Mutating a nanobody against a Clostridium DUF6547 protein

The target is a DUF6547 family protein from Clostridium, or possibly one domain of it. Its site is mostly helical. One stretch runs from Ser63 to Cys82 and includes aromatic Phe70, Tyr75 and Trp78 and acidic Asp71 and Glu77. The other runs from a loop at Glu100 through a helix bearing Asp104, Phe106, Ile107 and Asn111.

Target sequence: MEKGLLYYKEFIDKLVDMSKSCTDANNIKNGSYPKVAVYQNMNAILEKLSQEERQVLSDSIQSCYSSAVFDVLSYLEWLSCCRNMQISIDGEILSSSTFEGFSDDFIGRSNDWEWPK

Starting nanobody: EVQLVESGGGLVQAGGSLGLSCSASGLIFGLLYDGWYRQAPGKQREFVARIGRFGLIHYADTVKGRFTISRDNAKNTVYLQMNSLKPEDTAVYYCSSAVSVNGIYWGQGTLVTVSS

Co-folded model of the target and the binder:
Amino acid sequence: MEKGLLYYKEFIDKLVDMSKSCTDANNIKNGSYPKVAVYQNMNAILEKLSQEERQVLSDSIQSCYSSAVFDVLSYLEWLSCCRNMQISIDGEILSSSTFEGFSDDFIGRSNDWEWPK
Amino acid sequence: EVQLVESGGGLVQAGGSLGLSCSASGLIFGLLYDGWYRQAPGKQREFVARIGRFGLIHYADTVKGRFTISRDNAKNTVYLQMNSLKPEDTAVYYCSSAVSVNGIYWGQGTLVTVSS
């Protein structure tokens, strides 16, 4: 496997992992942010909500977080295909044409699509 | 209940044109992205075209210059205009819509057959 292909897969998969790790969504779902002054108002709000209401808000925040990553990748993909933008890691160019493109591969990997062998 | 319904499939001779449409109930197109995929017999489903919520359009290399995706928000409908059709374009075409990264919906598909 060429280094460029390996780096491309790692790039996409890292972004998928990051997109699923929204700290705010977890805090809301679990009912509190850390007990410090900067979160006092948010914790007061969360105390008034039921677990079901917190779950709904948590899902919405997580969805917004993941969608922002998709939006950035969609734009980078457009720049790559239409404005000749290039991204490289350690001198290896990441080719968005290797698979379905940055945004499609992000969506696929976010939904358990397997990399071709 | 969310439902996506494709229409416009059929038999067409090579070099011909065909227009597909996809109507939705239970969701609104343009929430994250909407698109078309296709699956030929014995092959994996492949990406054809996508239009994002900010209007950025992407095509598979195999259809660039021949296919055009569009979205009509007033009719809640997504279209795929297919020109210069080739036998290799023969497939079941699926409409897809994502309301979120993990909230992806699919139509039942419409068959397009391109004869030589």
């Amino acid at each position: 496997m060429e280094k460029g292909l390996l780096y491309y897969k790692e790039f996409i998969d890292k972004l998928v992992d990051m997109s699923k790790s929204c700290t705010d969504a977890n805090n809301i779902k679990n009912g509190s942010y850390p007990k410090v002054a900067v979160y006092q108002n948010m914790n007061a709000i969360l105390e008034k909500l039921s677990q079901e209401e917190r779950q709904v808000l948590s899902d919405s925040i997580q969805s917004c977080y993941s969608s922002a990553v998709f939006d950035v990748l969609s734009y980078l993909e457009w720049l790559s295909c239409c404005r000749n933008m290039q991204i490289s890691i350690d001198g290896e160019i990441l080719s968005s044409s290797t698979f379905e493109g940055f945004s499609d591969d992000f969506i696929g990997r976010s939904n358990d699509w397997e990399w071709p062998k | 209940e969310v439902q996506l319904v494709e229409s416009g499939g059929g038999l067409v001779q090579a070099g011909g044109s065909l227009g597909l449409s996809c109507s939705a109930s239970g969701l609104i197109f343009g929430l994250l992205y909407d698109g078309w995929y296709r699956q030929a017999p014995g092959k994996q489903r492949e990406f054809v075209a996508r239009i994002g919520r900010f209007g950025l359009i992407h095509y598979a290399d195999t259809v660039k210059g021949r296919f055009t995706i569009s979205r009509d928000n007033a009719k809640n409908t997504v279209y795929l205009q297919m020109n210069s059709l080739k036998p290799e374009d023969t497939a079941v075409y699926y409409c897809s819509s994502a309301v979120s990264v993990n909230g992806i919906y699919w139509g039942q598909g419409t068959l397009v057959t391109v004869s030589s």

Residues are numbered sequentially along each chain, without an antibody numbering scheme. All structures and binding effects described here are computer predictions, not laboratory measurements. Each candidate is made from the best design so far, the current lead, and compared with it.

The first candidate carries V101I and I104N in CDR3, and its predicted binding is weaker. In the starting design, binder Val101 rests against target Ser66, Phe106 and Ile107, while binder Ile104 only grazes Ile107 and Asn111. The candidate has no reliable modelled placement, so the cost cannot be traced to the added bulk or the added polarity.

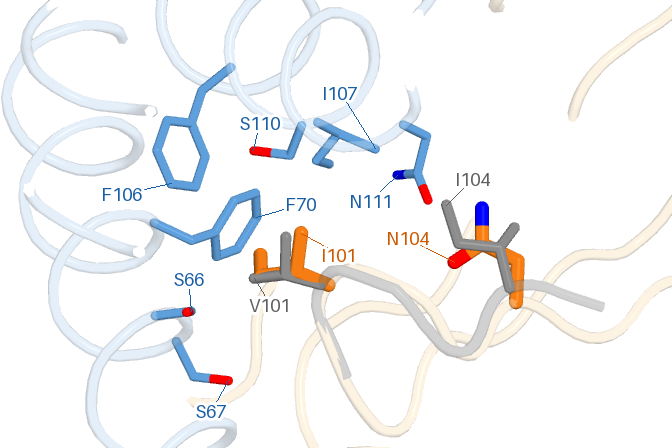
V101I and I104N near target Ser66, Phe106, Ile107 and Asn111, with old side chains in gray, new ones in orange and target residues in blue. These views use one predicted model apiece and draw its polar contacts as dashes; only those that persist from model to model count as bonds in the text.

With Y33K, R53T and N102S, the modelled interaction gets much weaker. Binder Tyr33 covers target Phe70 and Ile107, Arg53 forms a salt bridge with target Asp71, and Asn102 hydrogen-bonds to target Ser110 and Asn111. Removing the ring, removing the charge or shortening the polar side chain could each hurt, and the new complex is too uncertain to say which does.

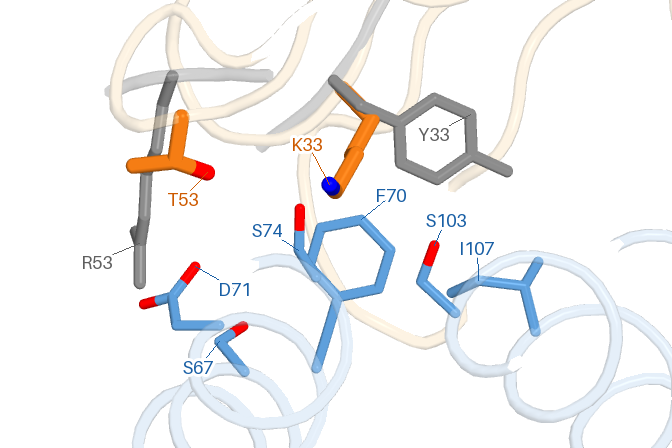
Y33K and R53T overlaid on the earlier design's pose, near target Phe70, Asp71 and Ile107.

H58W on its own underperforms in silico. Binder His58, in CDR2, lies against target Glu77. Tryptophan offers a larger ring, but no dependable arrangement emerges in this background, so the contacts do not explain the decline.

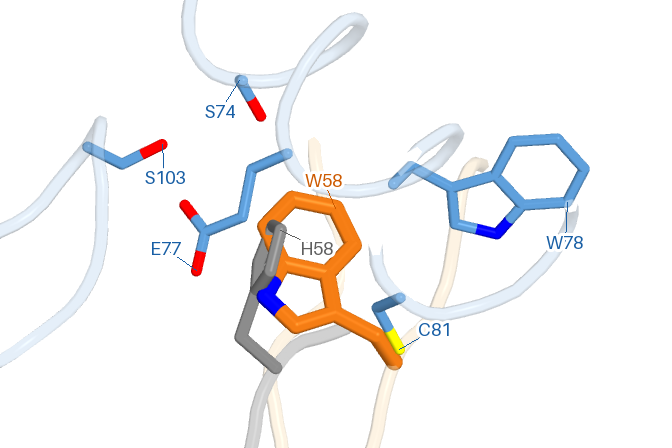
H58W beside target Glu77, Trp78 and Cys81.

Combining Y33S, H58R and V101N greatly reduces predicted binding. Binder Tyr33 and Val101 both supply nonpolar surface to target Ile107 and its neighbours, which serine and asparagine would cover poorly. Arg58 could in principle pair with target Glu77, but the candidate's position on the target is unresolved.

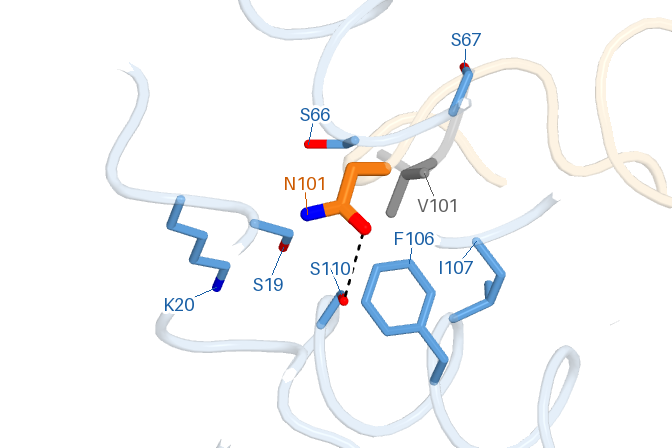
V101N near target Ser66, Phe106 and Ile107.

The next mutation is A98F, and predicted binding is weaker. Binder Ala98, in CDR3, has no persistent contact with the target. A phenyl ring might crowd the loop, though without a trustworthy structure that remains a guess.

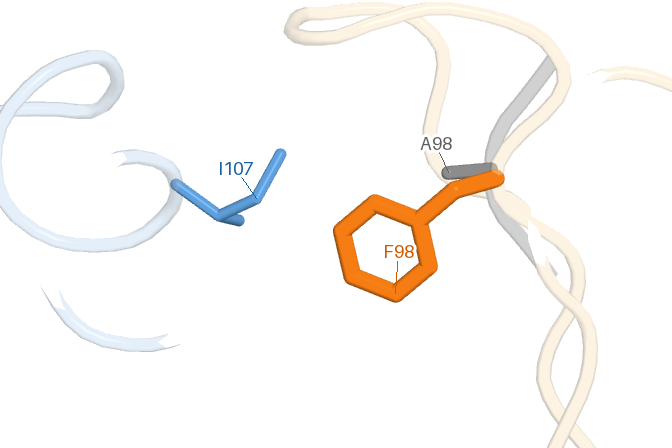
A98F near target Ile107.

F54S with H58Q underperforms by a wide margin in silico. Binder Phe54 leans on target Asp71, and His58 on target Glu77. Both rings give way to polar side chains, plausibly costing contact surface, but the model cannot place the candidate with confidence.

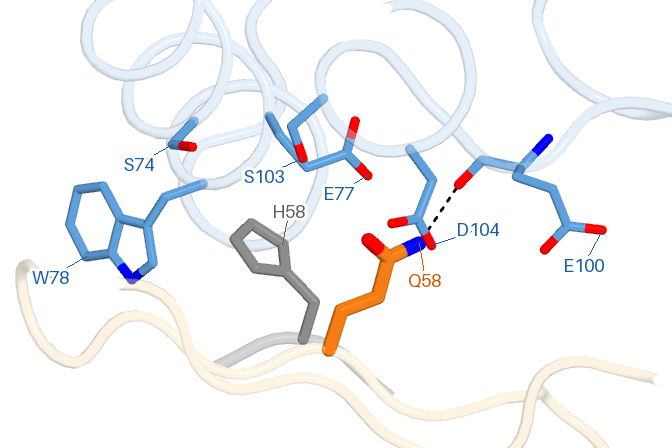
H58Q near target Ser74, Glu77 and Trp78.

L56N makes the modelled interaction weaker. Binder Leu56 sits against the rings of target Tyr75 and Trp78. The new arrangement is uncertain, but an amide is probably a poor substitute for a hydrophobic side chain on this aromatic patch.

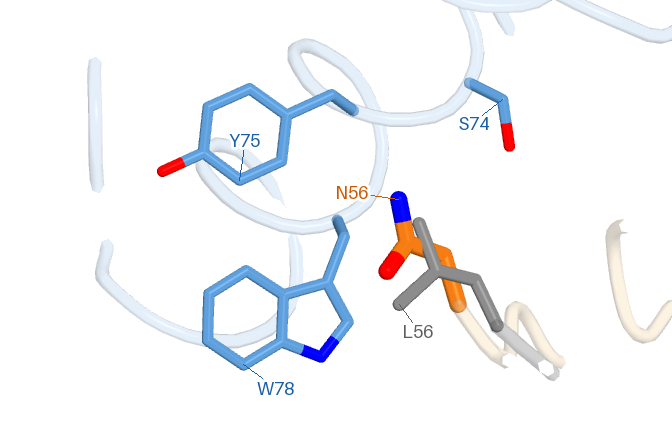
L56N beside target Ser74, Tyr75 and Trp78.

With V101F, predicted binding is much weaker. Binder Val101 fits among target Ser66, Phe106 and Ile107, with its backbone hydrogen-bonded to Asn111. Phenylalanine is also hydrophobic, so its size or shape is the likelier problem, although no reliable structure shows a clash. The starting design remains the current lead.

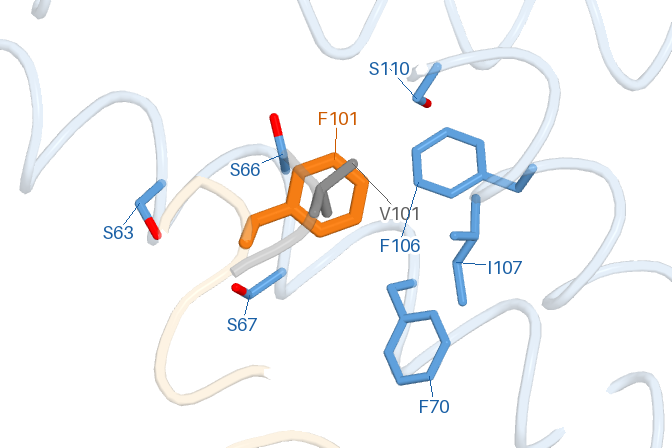
V101F among target Ser66, Phe70, Phe106 and Ile107.

Another candidate brings together R50K, G52N and S100T, and predicted binding is improved. Binder Lys50 keeps the arginine's salt bridges to target Glu77 and Asp104 and its hydrogen bond to Ser103, and also lies against Asp104. Asn52 hydrogen-bonds to target Ser74, where glycine made no lasting contact. Thr100, like the serine before it, just brushes target Ser63 and Ser67.

Elsewhere, binder His58 gains a hydrogen bond to target Glu77 and contact with Cys81, and binder Ile104 settles against target Ile107. The bond from Asn52 is an appealing explanation, but no mutation is isolated here. All three are carried forward in the current lead.

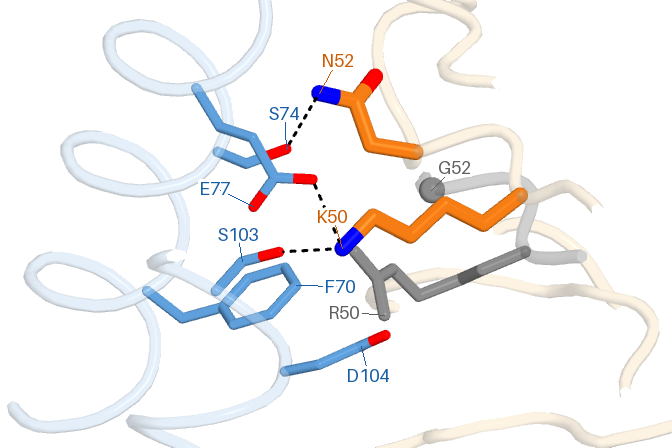
R50K and G52N near target Ser74, Glu77, Ser103 and Asp104.

Y33Q, in CDR1, outperforms that lead in silico. Binder Gln33 keeps the tyrosine's contact with target Phe70 and trades contact with Ile107 for a hydrogen bond to Asp104. Binder Lys50 also gains a bond to the backbone of target Glu100, while Val101 loses touch with target Ile107. A flexible, neutral amide seems to suit this border between aromatic and polar surface, and the mutation is kept.

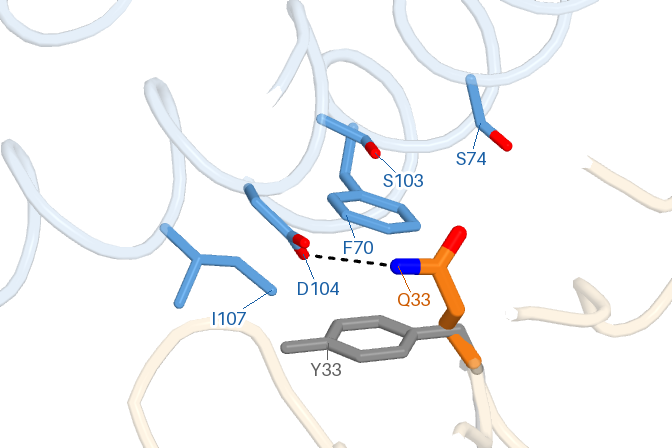
Y33Q near target Phe70, Asp104 and Ile107.

With L56M and H58W added, the modelled interaction gets much stronger. Binder Met56 takes over leucine's contacts with target Tyr75 and Trp78. Trp58 keeps histidine's hydrogen bond to target Glu77 and its contacts with Glu77 and Cys81, and extends to Trp78, which now also hydrogen-bonds to the backbone of binder Ile57. Binder Gln33 switches its bond from target Asp104 to Ser74, and Lys50 gives up its bond to target Ser103 and its close packing with Asp104.

This candidate becomes the current lead. Since H58W alone underperformed in the starting design, its value apparently depends on context, whether that is Met56, the earlier mutations or both.

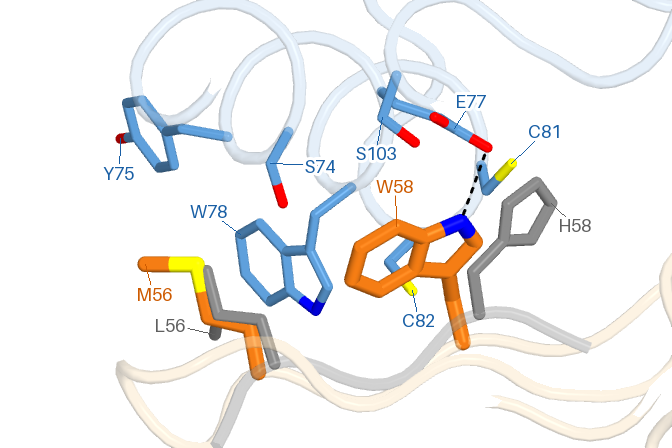
L56M and H58W near target Tyr75, Glu77, Trp78 and Cys81.

W58Y sharply reduces predicted binding. Binder Tyr58 still touches target Glu77 and Trp78, but loses Cys81 and hydrogen-bonds to Ser74 instead of Glu77. The bond between the backbone of binder Ile57 and target Trp78 disappears, and binder Gln33 returns from target Ser74 to Asp104. The hydroxyl may favor a shifted arrangement whose new bonds do not repay the losses.

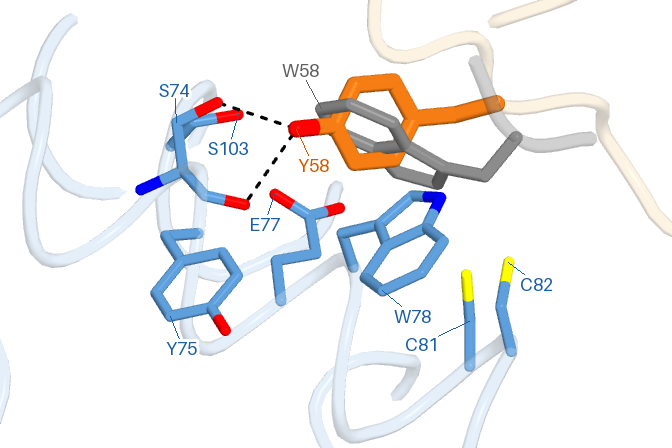
W58Y among target Ser74, Glu77, Trp78 and Cys81.

K50R paired with A98L underperforms in silico. Binder Arg50 preserves lysine's salt bridges to target Glu77 and Asp104 and its bond to the Glu100 backbone. Leu98 reaches target Phe70 and Ile107, where alanine only skimmed Ile107. Binder Val101 regains contact with target Ile107 as binder Ile104 loses it. The contacts give no clear cause, though both larger residues tried at position 98 occur in candidates predicted to be weaker.

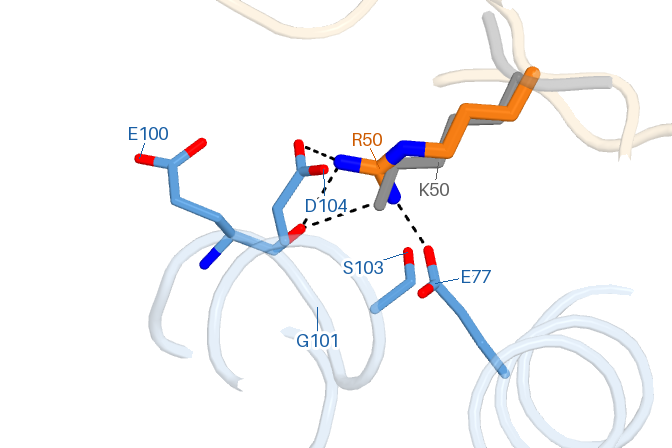
K50R near target Glu77, Glu100 and Asp104.

For R53A with M56L, predicted binding is weaker. Binder Ala53 loses the arginine's salt bridge and all steady contact with target Asp71, whereas Leu56 meets target Tyr75 and Trp78 as methionine does. Hydrogen bonds from binder Gln33 and Lys50 also rearrange. The missing charge pair is the most visible loss, but a contribution from position 56 cannot be excluded.

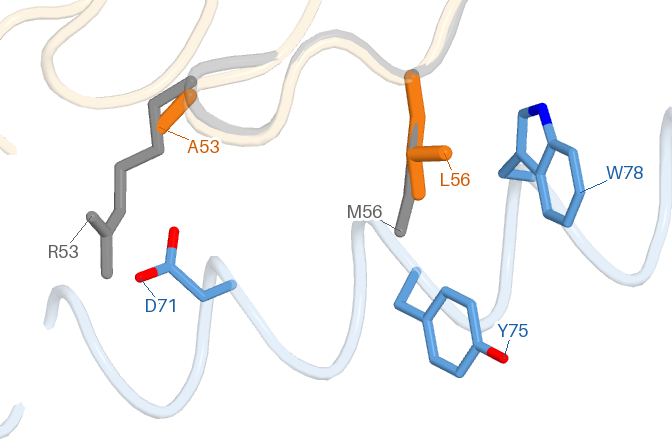
R53A and M56L near target Asp71, Tyr75 and Trp78.

Q33Y and T100L together make the modelled interaction far weaker. Binder Tyr33 touches target Phe70 and Ile107 and bonds to Asp104, but lacks glutamine's hydrogen bonds to Ser74 and Ser103. Leu100 only grazes target Ser63. Binder Lys50 loses its bond to the target Glu100 backbone, and Asn102 its bond to target Asn111. The result agrees with the earlier preference for glutamine, although leucine may share the blame.

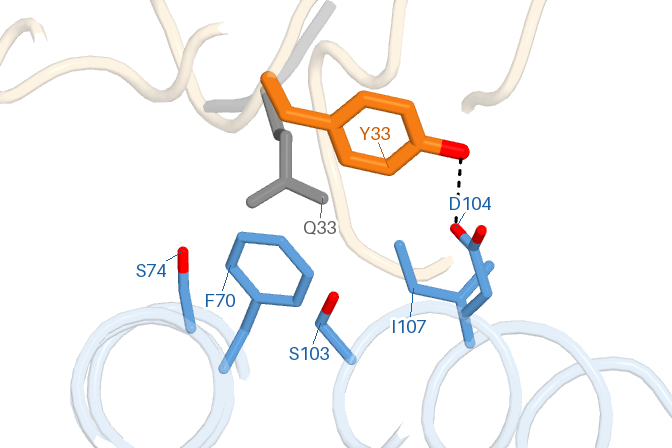
Q33Y near target Phe70, Ser74, Ser103 and Asp104.

With Q33K and V101I, predicted binding is reduced. Binder Lys33 stays against target Phe70 and forms a salt bridge with Asp104, replacing the bonds to Ser74 and Ser103. Ile101 keeps valine's contacts and adds target Ser67 and Phe70. These apparent gains do not help overall, perhaps because binder Lys50 already pairs with target Asp104, or because isoleucine fits less comfortably.

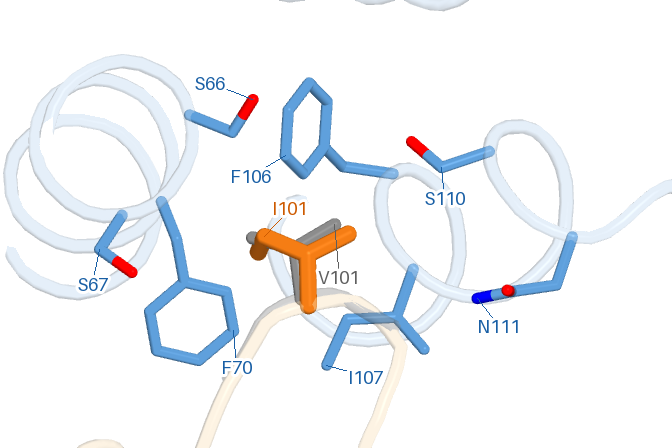
V101I among target Ser66, Ser67, Phe70 and Phe106.

L32G underperforms heavily in silico. Binder Leu32 rests on target Phe70, and glycine leaves no steady contact there. The effect spreads: binder Val101 loses target Phe106, Asn102 loses its bond to target Asn111, and framework Tyr37 no longer lies against target Asp104. Leucine probably both covers the aromatic ring and helps position the neighbouring CDR3, while glycine may loosen CDR1.

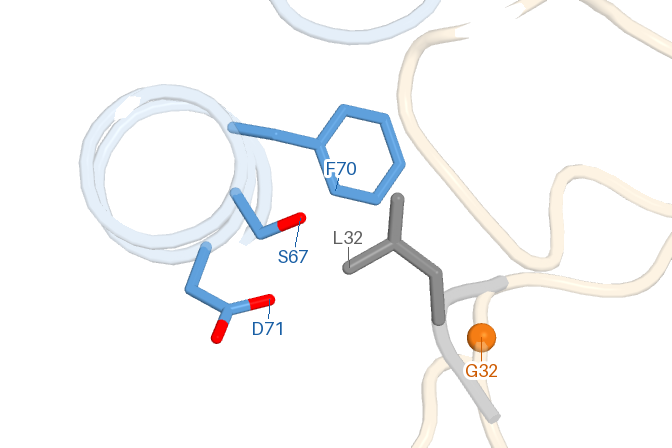
L32G near target Ser67, Phe70 and Asp71.

After W58F, predicted binding is weaker. Binder Phe58 keeps the contacts with target Glu77, Trp78 and Cys81, but has no ring NH to donate a hydrogen bond to Glu77. Binder Gln33 also trades target Ser74 and Ser103 for Asp104. Taken with the larger drop for tyrosine, this suggests that tryptophan supplies both a broad ring and a well-placed donor in this background.

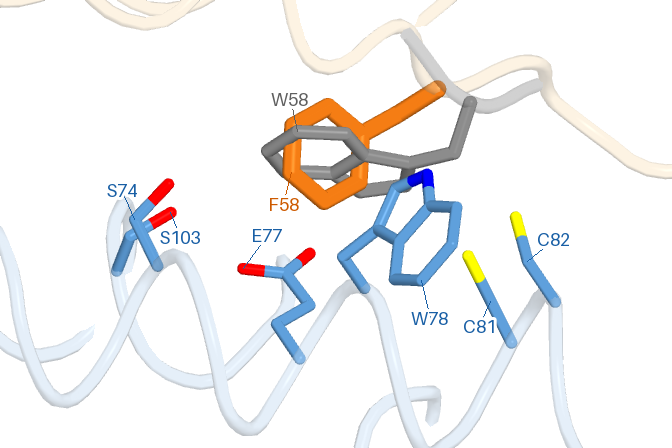
W58F among target Glu77, Trp78 and Cys81.

The best design overall is the one that introduced L56M and H58W, and it also carries Y33Q, R50K, G52N and S100T. Its predicted binding is much stronger than that of the starting nanobody, and its interface is modelled with confidence.

Final nanobody: EVQLVESGGGLVQAGGSLGLSCSASGLIFGLLQDGWYRQAPGKQREFVAKINRFGMIWYADTVKGRFTISRDNAKNTVYLQMNSLKPEDTAVYYCSSAVTVNGIYWGQGTLVTVSS

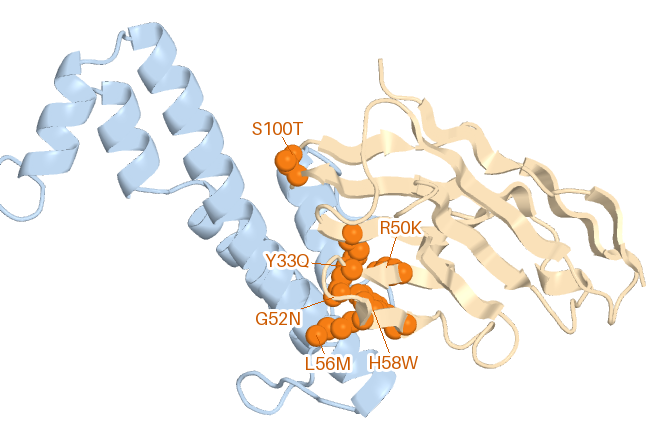
The final complex, with the target in pale blue, the binder in pale orange and side chains that differ from the start as orange spheres.

For this target, the predictions favor nonpolar cover for its aromatic residues. Binder Leu32 lies on target Phe70, and compact Val101 beside target Phe106. A hydrophobic residue at binder position 56, methionine in the best design, meets target Tyr75 and Trp78. With the other mutations in place, tryptophan is preferred at binder position 58, where it spans target Glu77, Trp78 and Cys81 and bonds to Glu77.

The favored design answers the target's acids with positive charge: binder Lys50 for Glu77 and Asp104, and Arg53, flanked by Phe54, for Asp71. Neutral amides serve the polar surface, with binder Gln33 and Asn52 at target Ser74 and binder Asn102 at target Asn111. Of these charged and polar choices, only Gln33 was tested alone.

The predictions argue against glycine at binder position 32, asparagine at 56, phenylalanine at 98 or 101, and tyrosine or phenylalanine in place of Trp58. They also caution against judging a mutation by added contacts alone, or assuming it behaves the same way in every background.